# Fitting a helical minibinder to a DUF2314 domain

This site posed the problem of covering greasy side chains without stranding the charges among them. The target, a DUF2314 domain-containing protein from Sphingomonadales, presented aromatic rings on its strands and methionines and leucines on its helices, interspersed with lysine, arginine and glutamate. Burying such a surface releases water, but any polar group buried with it generally needs a new partner.

Target sequence: MHAAIVAAKRSLPVFFGHATSPGPGESNFIVKYDVVPEDKTEFVWAEVISHRGDVTIARILNTPADRRFKLGDQVTIRDAQIIDWGYFRDGKMQGGTTMRVLIGRMELAEARKMLNRLGW

Starting binder, 92 residues: DEEERLLRRIERAARRLERGGGASIEVIIKLFEDAFDLVDDYEDFSRRRSRRDRGSRRGRRYRRRFRRLKNRFAILLIIYLDRKDFRYIFSQ

Co-folded model of the target and the binder:
């Protein structure tokens, strides 16, 4: 898991190159980030709206446990908070390295089949 | 019209999943199963369409809409799989 986070952080500039200037068939630029960095008790996914410098404006994609935030909230994310990223190219997910580690550890074949059908 | 109805059903399934963050694991699994049944129904319908219809402007719009819905489900699935309670179950 730690190696996957390091790889994701190192490749952030490549991800943001795609996110700010999407090529044909590229969509759904998402980041996984640490909502409360000091506690690291919750990570959520958010879809990128804009990026400049080390600041991302994004919209939360899931309901966080932290009551200060909710599904659909617009948030400001610093690069240091990001631990993973992903986007679709022609129906196939690019990136998502931390999720690929979790998927590789899963014993439930039906969940793997579902993810494969959806482009993972 | 049938295609529009199928896509609207798939969209409703996606919305249920987006809003279902407080639901039990069993409820979430059932919501995904129902959604995949609808995806199967749409894919069956789509295979029966003629080559000419698939290439039309209307056919291309429906195909893009369906692609966006599949992308939505892919993202929802990883969001739920990333939850501690889901990870614990799938790691056993």

All structures here were computed, and effects on binding were inferred from those models rather than measured. Each variant was built on the baseline, meaning the best design up to that point. Replacements always refer to the binder.

## Helix 3 and the target's strands

I75T was predicted to bind far more weakly than the starting baseline. The binder's I75 had rested against target N28, I30 and F88, and with threonine there the complex could not be modelled reliably. Threonine keeps the branched shape but is smaller and carries a hydroxyl, so the likely cost was lost nonpolar contact with I30 and F88.

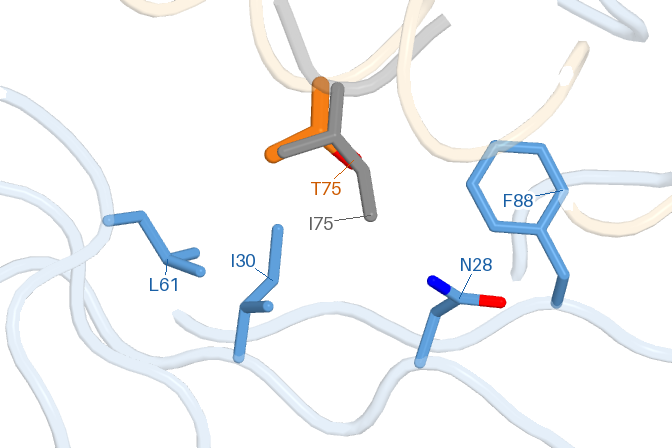
I75T beside target N28, I30, L61 and F88, with the old side chain in gray, the new one in orange and target residues in blue. These views use one predicted model apiece and draw its polar contacts as dashes; the text goes by what most predictions agree on, which may be fewer bonds.

For D82S, the computed result was a loss of binding relative to the baseline. Aspartate had formed a salt bridge with target K32, hydrogen-bonded to W45 and touched M99. Serine kept only the W45 bond, and binder R67 also let go of target D90 and G91. A hydroxyl apparently could not stand in for the negative charge.

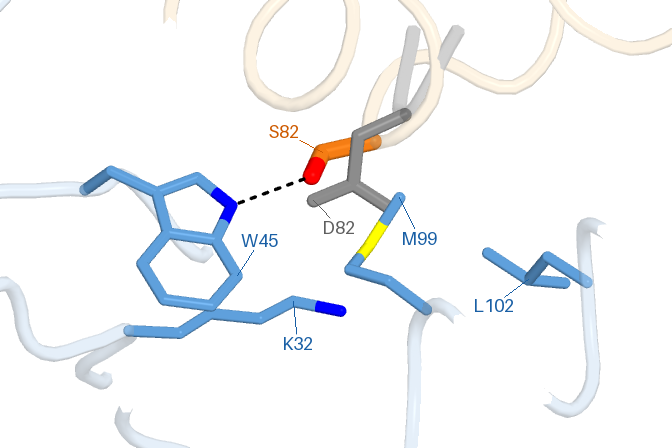
D82S with target K32, W45, M99 and L102.

## Helix 2 and the flanks of helix 3

The modelled complex suggested that E18R, F36I, F73M and Q92L together left binding about unchanged, so the baseline stayed. Isoleucine at 36 covered the same target residues as phenylalanine: M114, R117 and L118. Binder M73 only grazed L118, but L77 picked up that contact, and K70 bonded to the backbone of target R117, perhaps compensating. Positions 18 and 92 had hardly been involved.

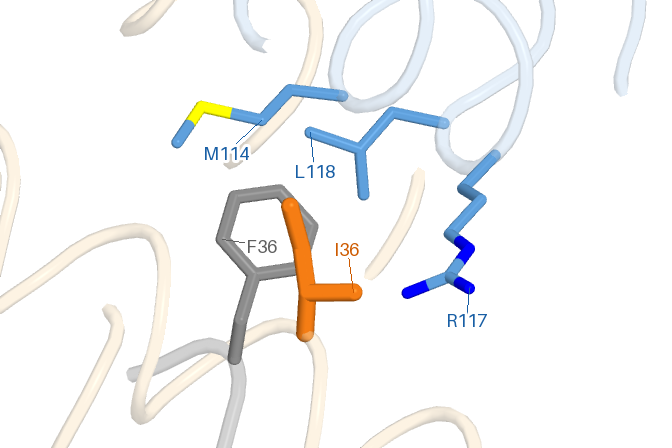
F36I with target M114, R117 and L118.

The binder with F36Y, E43M, I79V and L81A was expected to bind less avidly than the baseline. No trustworthy complex emerged, so only the old contacts offered clues. Methionine could not preserve the salt bridge from binder E43 to target R117, and alanine lacked the reach of L81 toward target M106 and L115. Either might have mattered, as might the other two replacements.

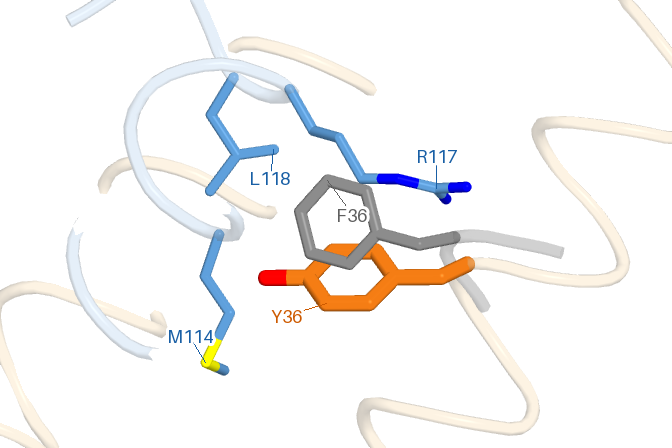
F36Y beside target M114, R117 and L118.

I29R, A74Q, I79V and L81I together helped predicted binding, and this variant became the baseline. The binder settled into a different position. Its R29 formed a salt bridge with target E110, while Q74 stayed against F88 and hydrogen-bonded to the backbones of G91 and R117. V79 kept target L61 and N62 but left W45, and I81 met M99, L102, I103 and M106.

Meanwhile, binder F36 lost target M114 and L118, and the E43 salt bridge disappeared. The new polar pairings and the fit of I81 plausibly outweighed those losses, though no single replacement could be credited.

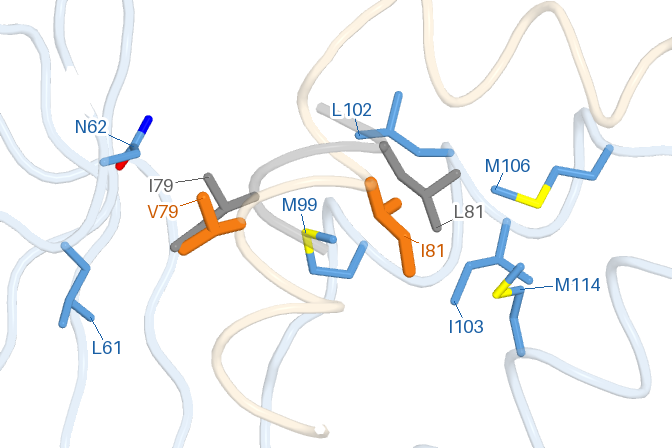
L81I and I79V with target L61, N62, M99, L102, I103, M106 and M114.

## The central contacts and the binder's tail

F36A, L77V, I81M and D82N made what was likely a far poorer binder than the new baseline, with no dependable model of the complex. The set shortened the side chains facing target R117, M114 and L118, put a flexible chain against M99 and I103, and neutralized the partner of K32. Their separate costs could not be resolved.

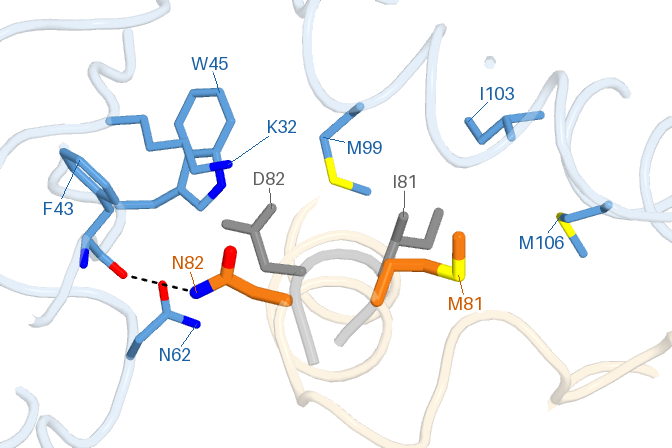
I81M and D82N near target K32, W45, M99, I103 and M106.

V79S came out far weaker than the baseline in the prediction. Valine had touched target L61 and N62, whereas serine reached only N62. Farther away, binder L77 lost target L118, and F90 lost its backbone hydrogen bond with E107. Position 79 seemed to need enough hydrocarbon to cover L61, which both isoleucine and valine had supplied.

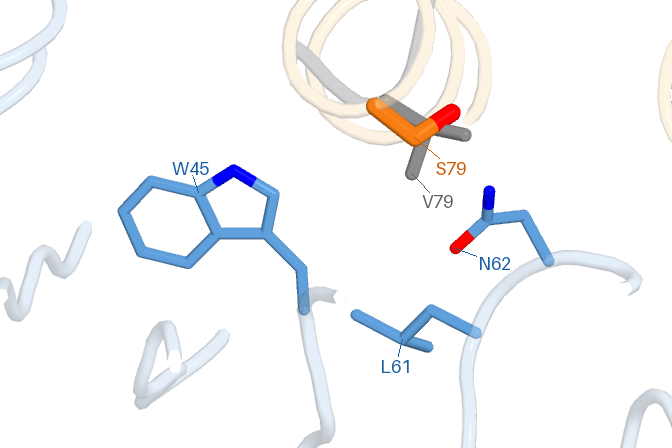
V79S with target W45, L61 and N62.

With D82G, F86L, F90M and S91A, the computed result was a loss against the baseline. Glycine gave up the bonds to target K32 and W45. Binder F90 had lain against target M106, E110 and M114 and bonded to the backbone of E107, but methionine made no lasting contact. Positions 86 and 91 had been marginal, so the changes at 82 and 90 were the likelier causes.

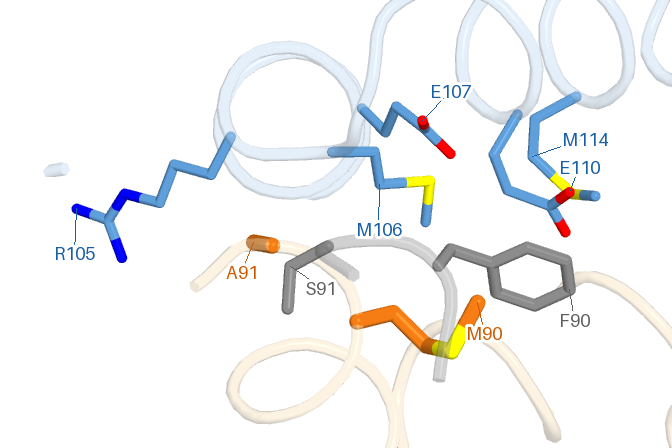
F90M and S91A near target R105, M106, E107, E110 and M114.

The model suggested that I78V tightened binding, and it was carried forward into the baseline. Isoleucine had touched target I30, W45, F88, M93, M99 and L118, while valine kept just W45, M93 and M99. Binder I81 and F90 also shed contact with target M106. Shrinking contacts did not explain a gain; possibly removing one methylene relieved crowding while keeping the position nonpolar.

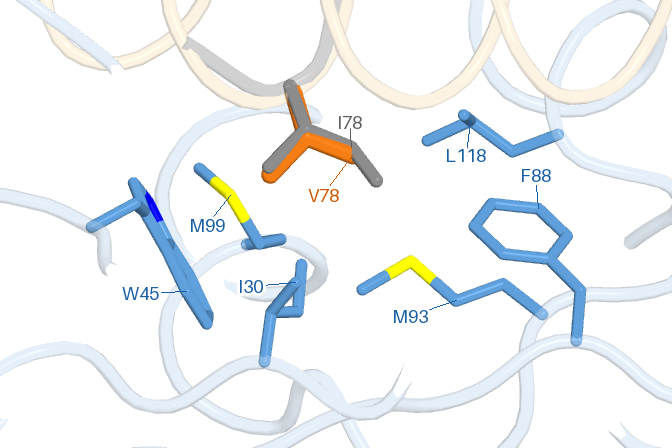
I78V among target I30, W45, F88, M93, M99 and L118.

## Around the target's F88 and R117

The binder with F36Y, Q74P, V79L and F90H was expected to bind far less avidly than the baseline. Proline still touched target F88 but lost glutamine's hydrogen bonds to G91 and R117, and it may have distorted helix 3. Y36 stayed on target R117, L79 traded N62 for W45, and H90 left E110. The binder shifted, gaining a salt bridge from its K84 to E110 but losing the bond from its N71 to N28.

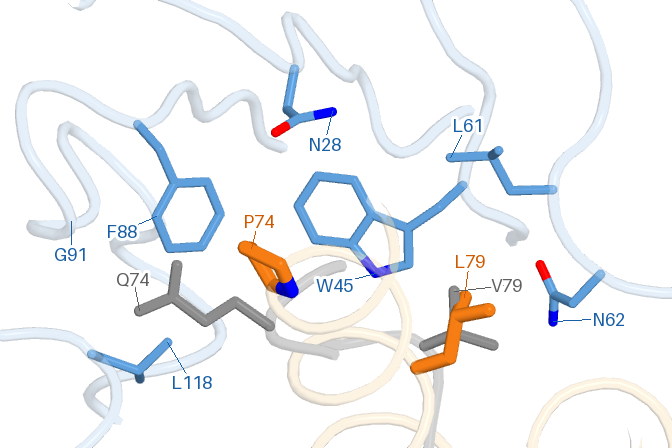
Q74P and V79L with target N28, W45, L61, N62, F88, G91 and L118.

F36D hurt predicted binding. Phenylalanine had lain against target R117, and aspartate formed a salt bridge with it instead. However, the binder moved: its I75 lost target I30, D82 lost the hydrogen bond to W45, and R87 lost L102. An exposed ion pair competes with water, and this one apparently did not repay the disturbance elsewhere.

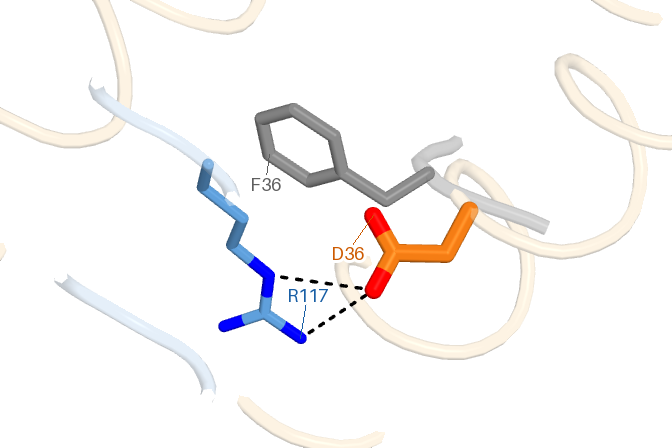
F36D beside target R117.

R67N, Q74W, I81T and F90D gave a likely much poorer binder than the baseline, and no reliable complex was obtained. Binder R67 had no stable contact to lose by then. Tryptophan put a bulky ring where glutamine had bonded to the target backbone, threonine brought a hydroxyl toward target M99 and I103, and aspartate risked repelling E110. Any of these could have contributed.

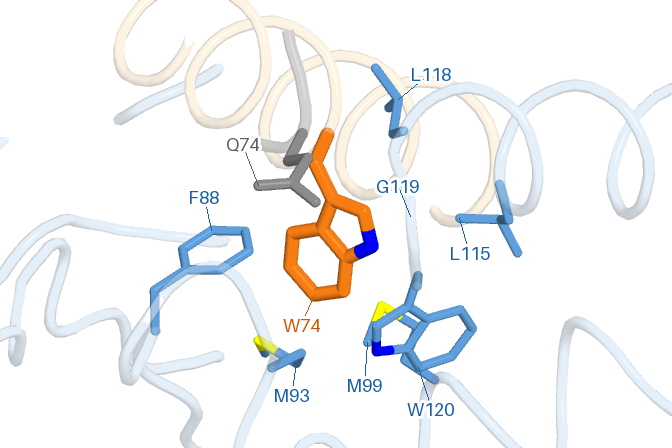
Q74W among target F88, M93, M99, L115, L118 and W120.

F36Y, N71R, V78Q and R87D together were computed to be far weaker than the baseline, again without a credible docked arrangement. Binder N71 had hydrogen-bonded to target S27 and N28, V78 had sat against W45, M93 and M99, and R87 had lain along L102 and M106. A polar amide in valine's greasy surroundings was one plausible liability. F36Y had appeared only in combinations, so its own effect remained unknown.

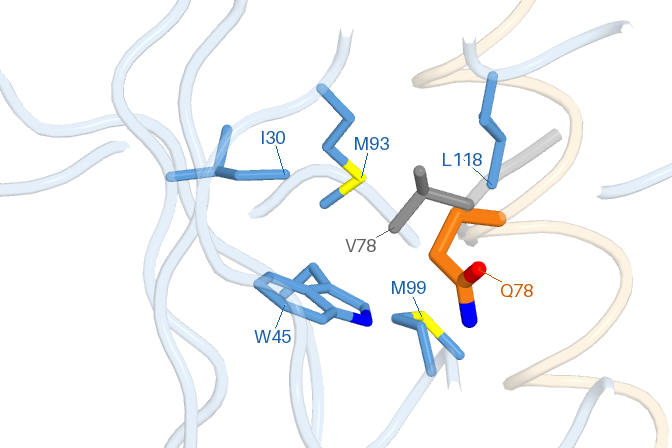
V78Q laid onto the earlier design's pose, with target I30, W45, M93, M99 and L118.

## Along helix 3 and its neighbor

For K70L, the predicted result was a large loss relative to the baseline. Neither lysine nor leucine made persistent contact with the target, and the only change elsewhere was that binder F90 regained target M106. The contacts did not explain this outcome.

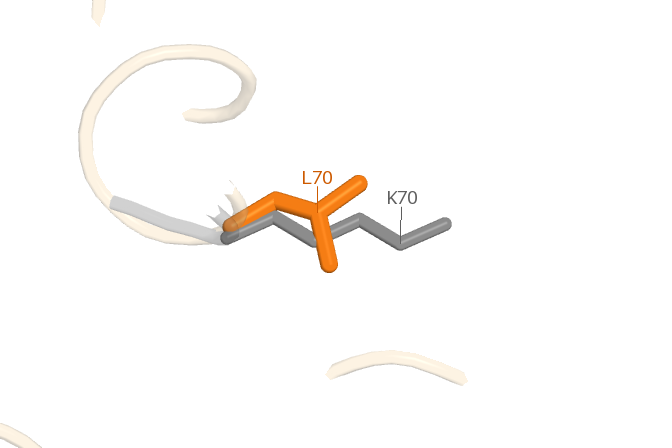
K70L, with no target residue close enough to be drawn.

Modelling suggested that D82S loosened binding on this baseline too. Serine again kept the hydrogen bond to target W45 and lost the K32 salt bridge. Binder I81 gained target L102 and M106, while R87 lost M106. Seeing the same loss in two backgrounds supported the inference that the charge mattered.

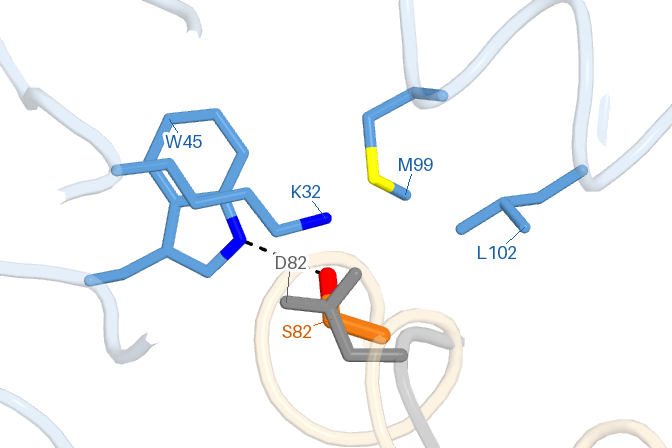
D82S on the later baseline, with target K32, W45, M99 and L102.

The binder with F36L was expected to bind far less avidly than the baseline. Leucine still lay against target R117 and added a hydrogen bond to it through the binder's backbone, while the binder shifted and its I81 reached target M106. These contacts did not account for the drop. Losing the ring may have mattered in this arrangement, although isoleucine had been tolerated, with other replacements, in the starting design.

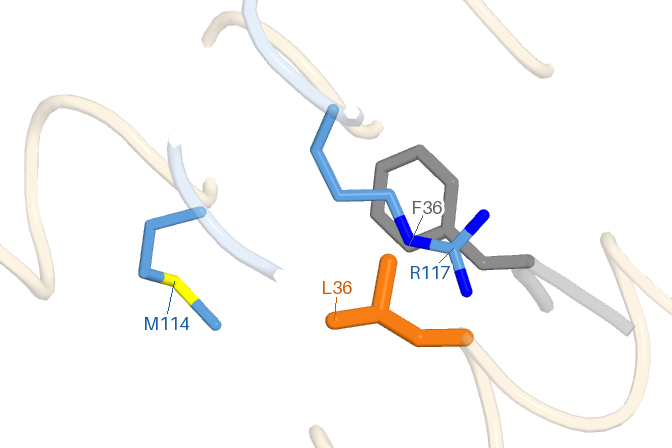
F36L with target M114 and R117.

R67Q, Q74M, V78A and D82N together hurt predicted binding badly. Binder Q67 touched target G91, and M74 spread across F88, M99, L115, L118 and W120 but lost glutamine's hydrogen bonds. A78 kept W45 and M99 but not M93, and N82 offered K32 only a neutral hydrogen bond. As the binder moved, its L77 left target R117 and L118. The added nonpolar contact apparently could not offset what was lost.

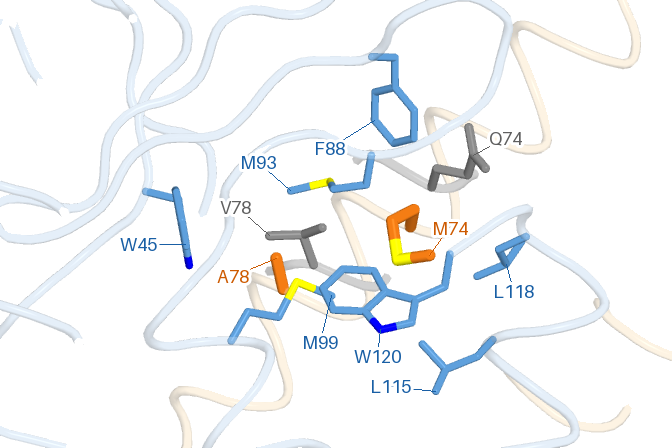
Q74M and V78A among target W45, F88, M93, M99, L115, L118 and W120.

## What the target wants from a binder

The best design overall carried I29R, A74Q, I78V, I79V and L81I. It had a confidently modelled interface and was predicted to bind far better than the start.

Its sequence: DEEERLLRRIERAARRLERGGGASIEVIRKLFEDAFDLVDDYEDFSRRRSRRDRGSRRGRRYRRRFRRLKNRFQILLVVYIDRKDFRYIFSQ

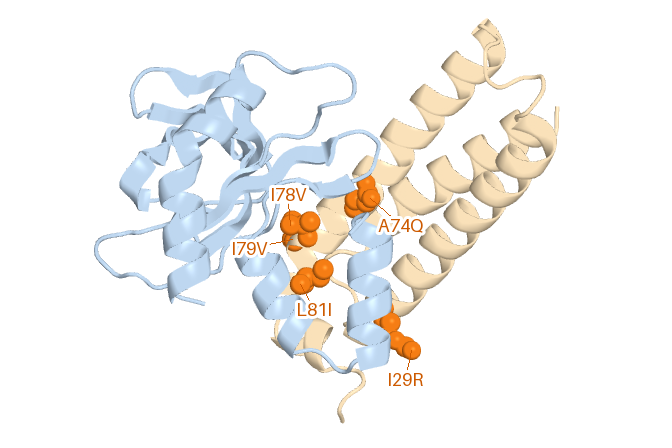
The final complex, with the target in pale blue, the binder in pale orange and side chains that differ from the start as orange spheres.

The predictions favored a face of medium-sized aliphatic side chains on binder helix 3: I75 against target I30 and F88, L77 against M114 and L118, V78 against W45, M93 and M99, V79 against L61, and I81 against M99 and I103. Single replacements supported hydrocarbon over a hydroxyl at 75 and 79, and valine over isoleucine at 78.

Around that face, they favored polar groups with specific partners. The clearest was binder D82, paired with target K32 and W45. Binder N71 bonded to target S27 and N28, and Q74 to the backbones of G91 and R117, though neither was tested alone. At the edges, binder R87 lay along target L102 and M106, and F90 against E110. F36 was best left against target R117, and K70 was worth keeping despite having no steady partner.

The models argued against putting small polar residues on the greasy face, removing the charge at 82, or assuming that an extra contact or salt bridge would improve the whole interface.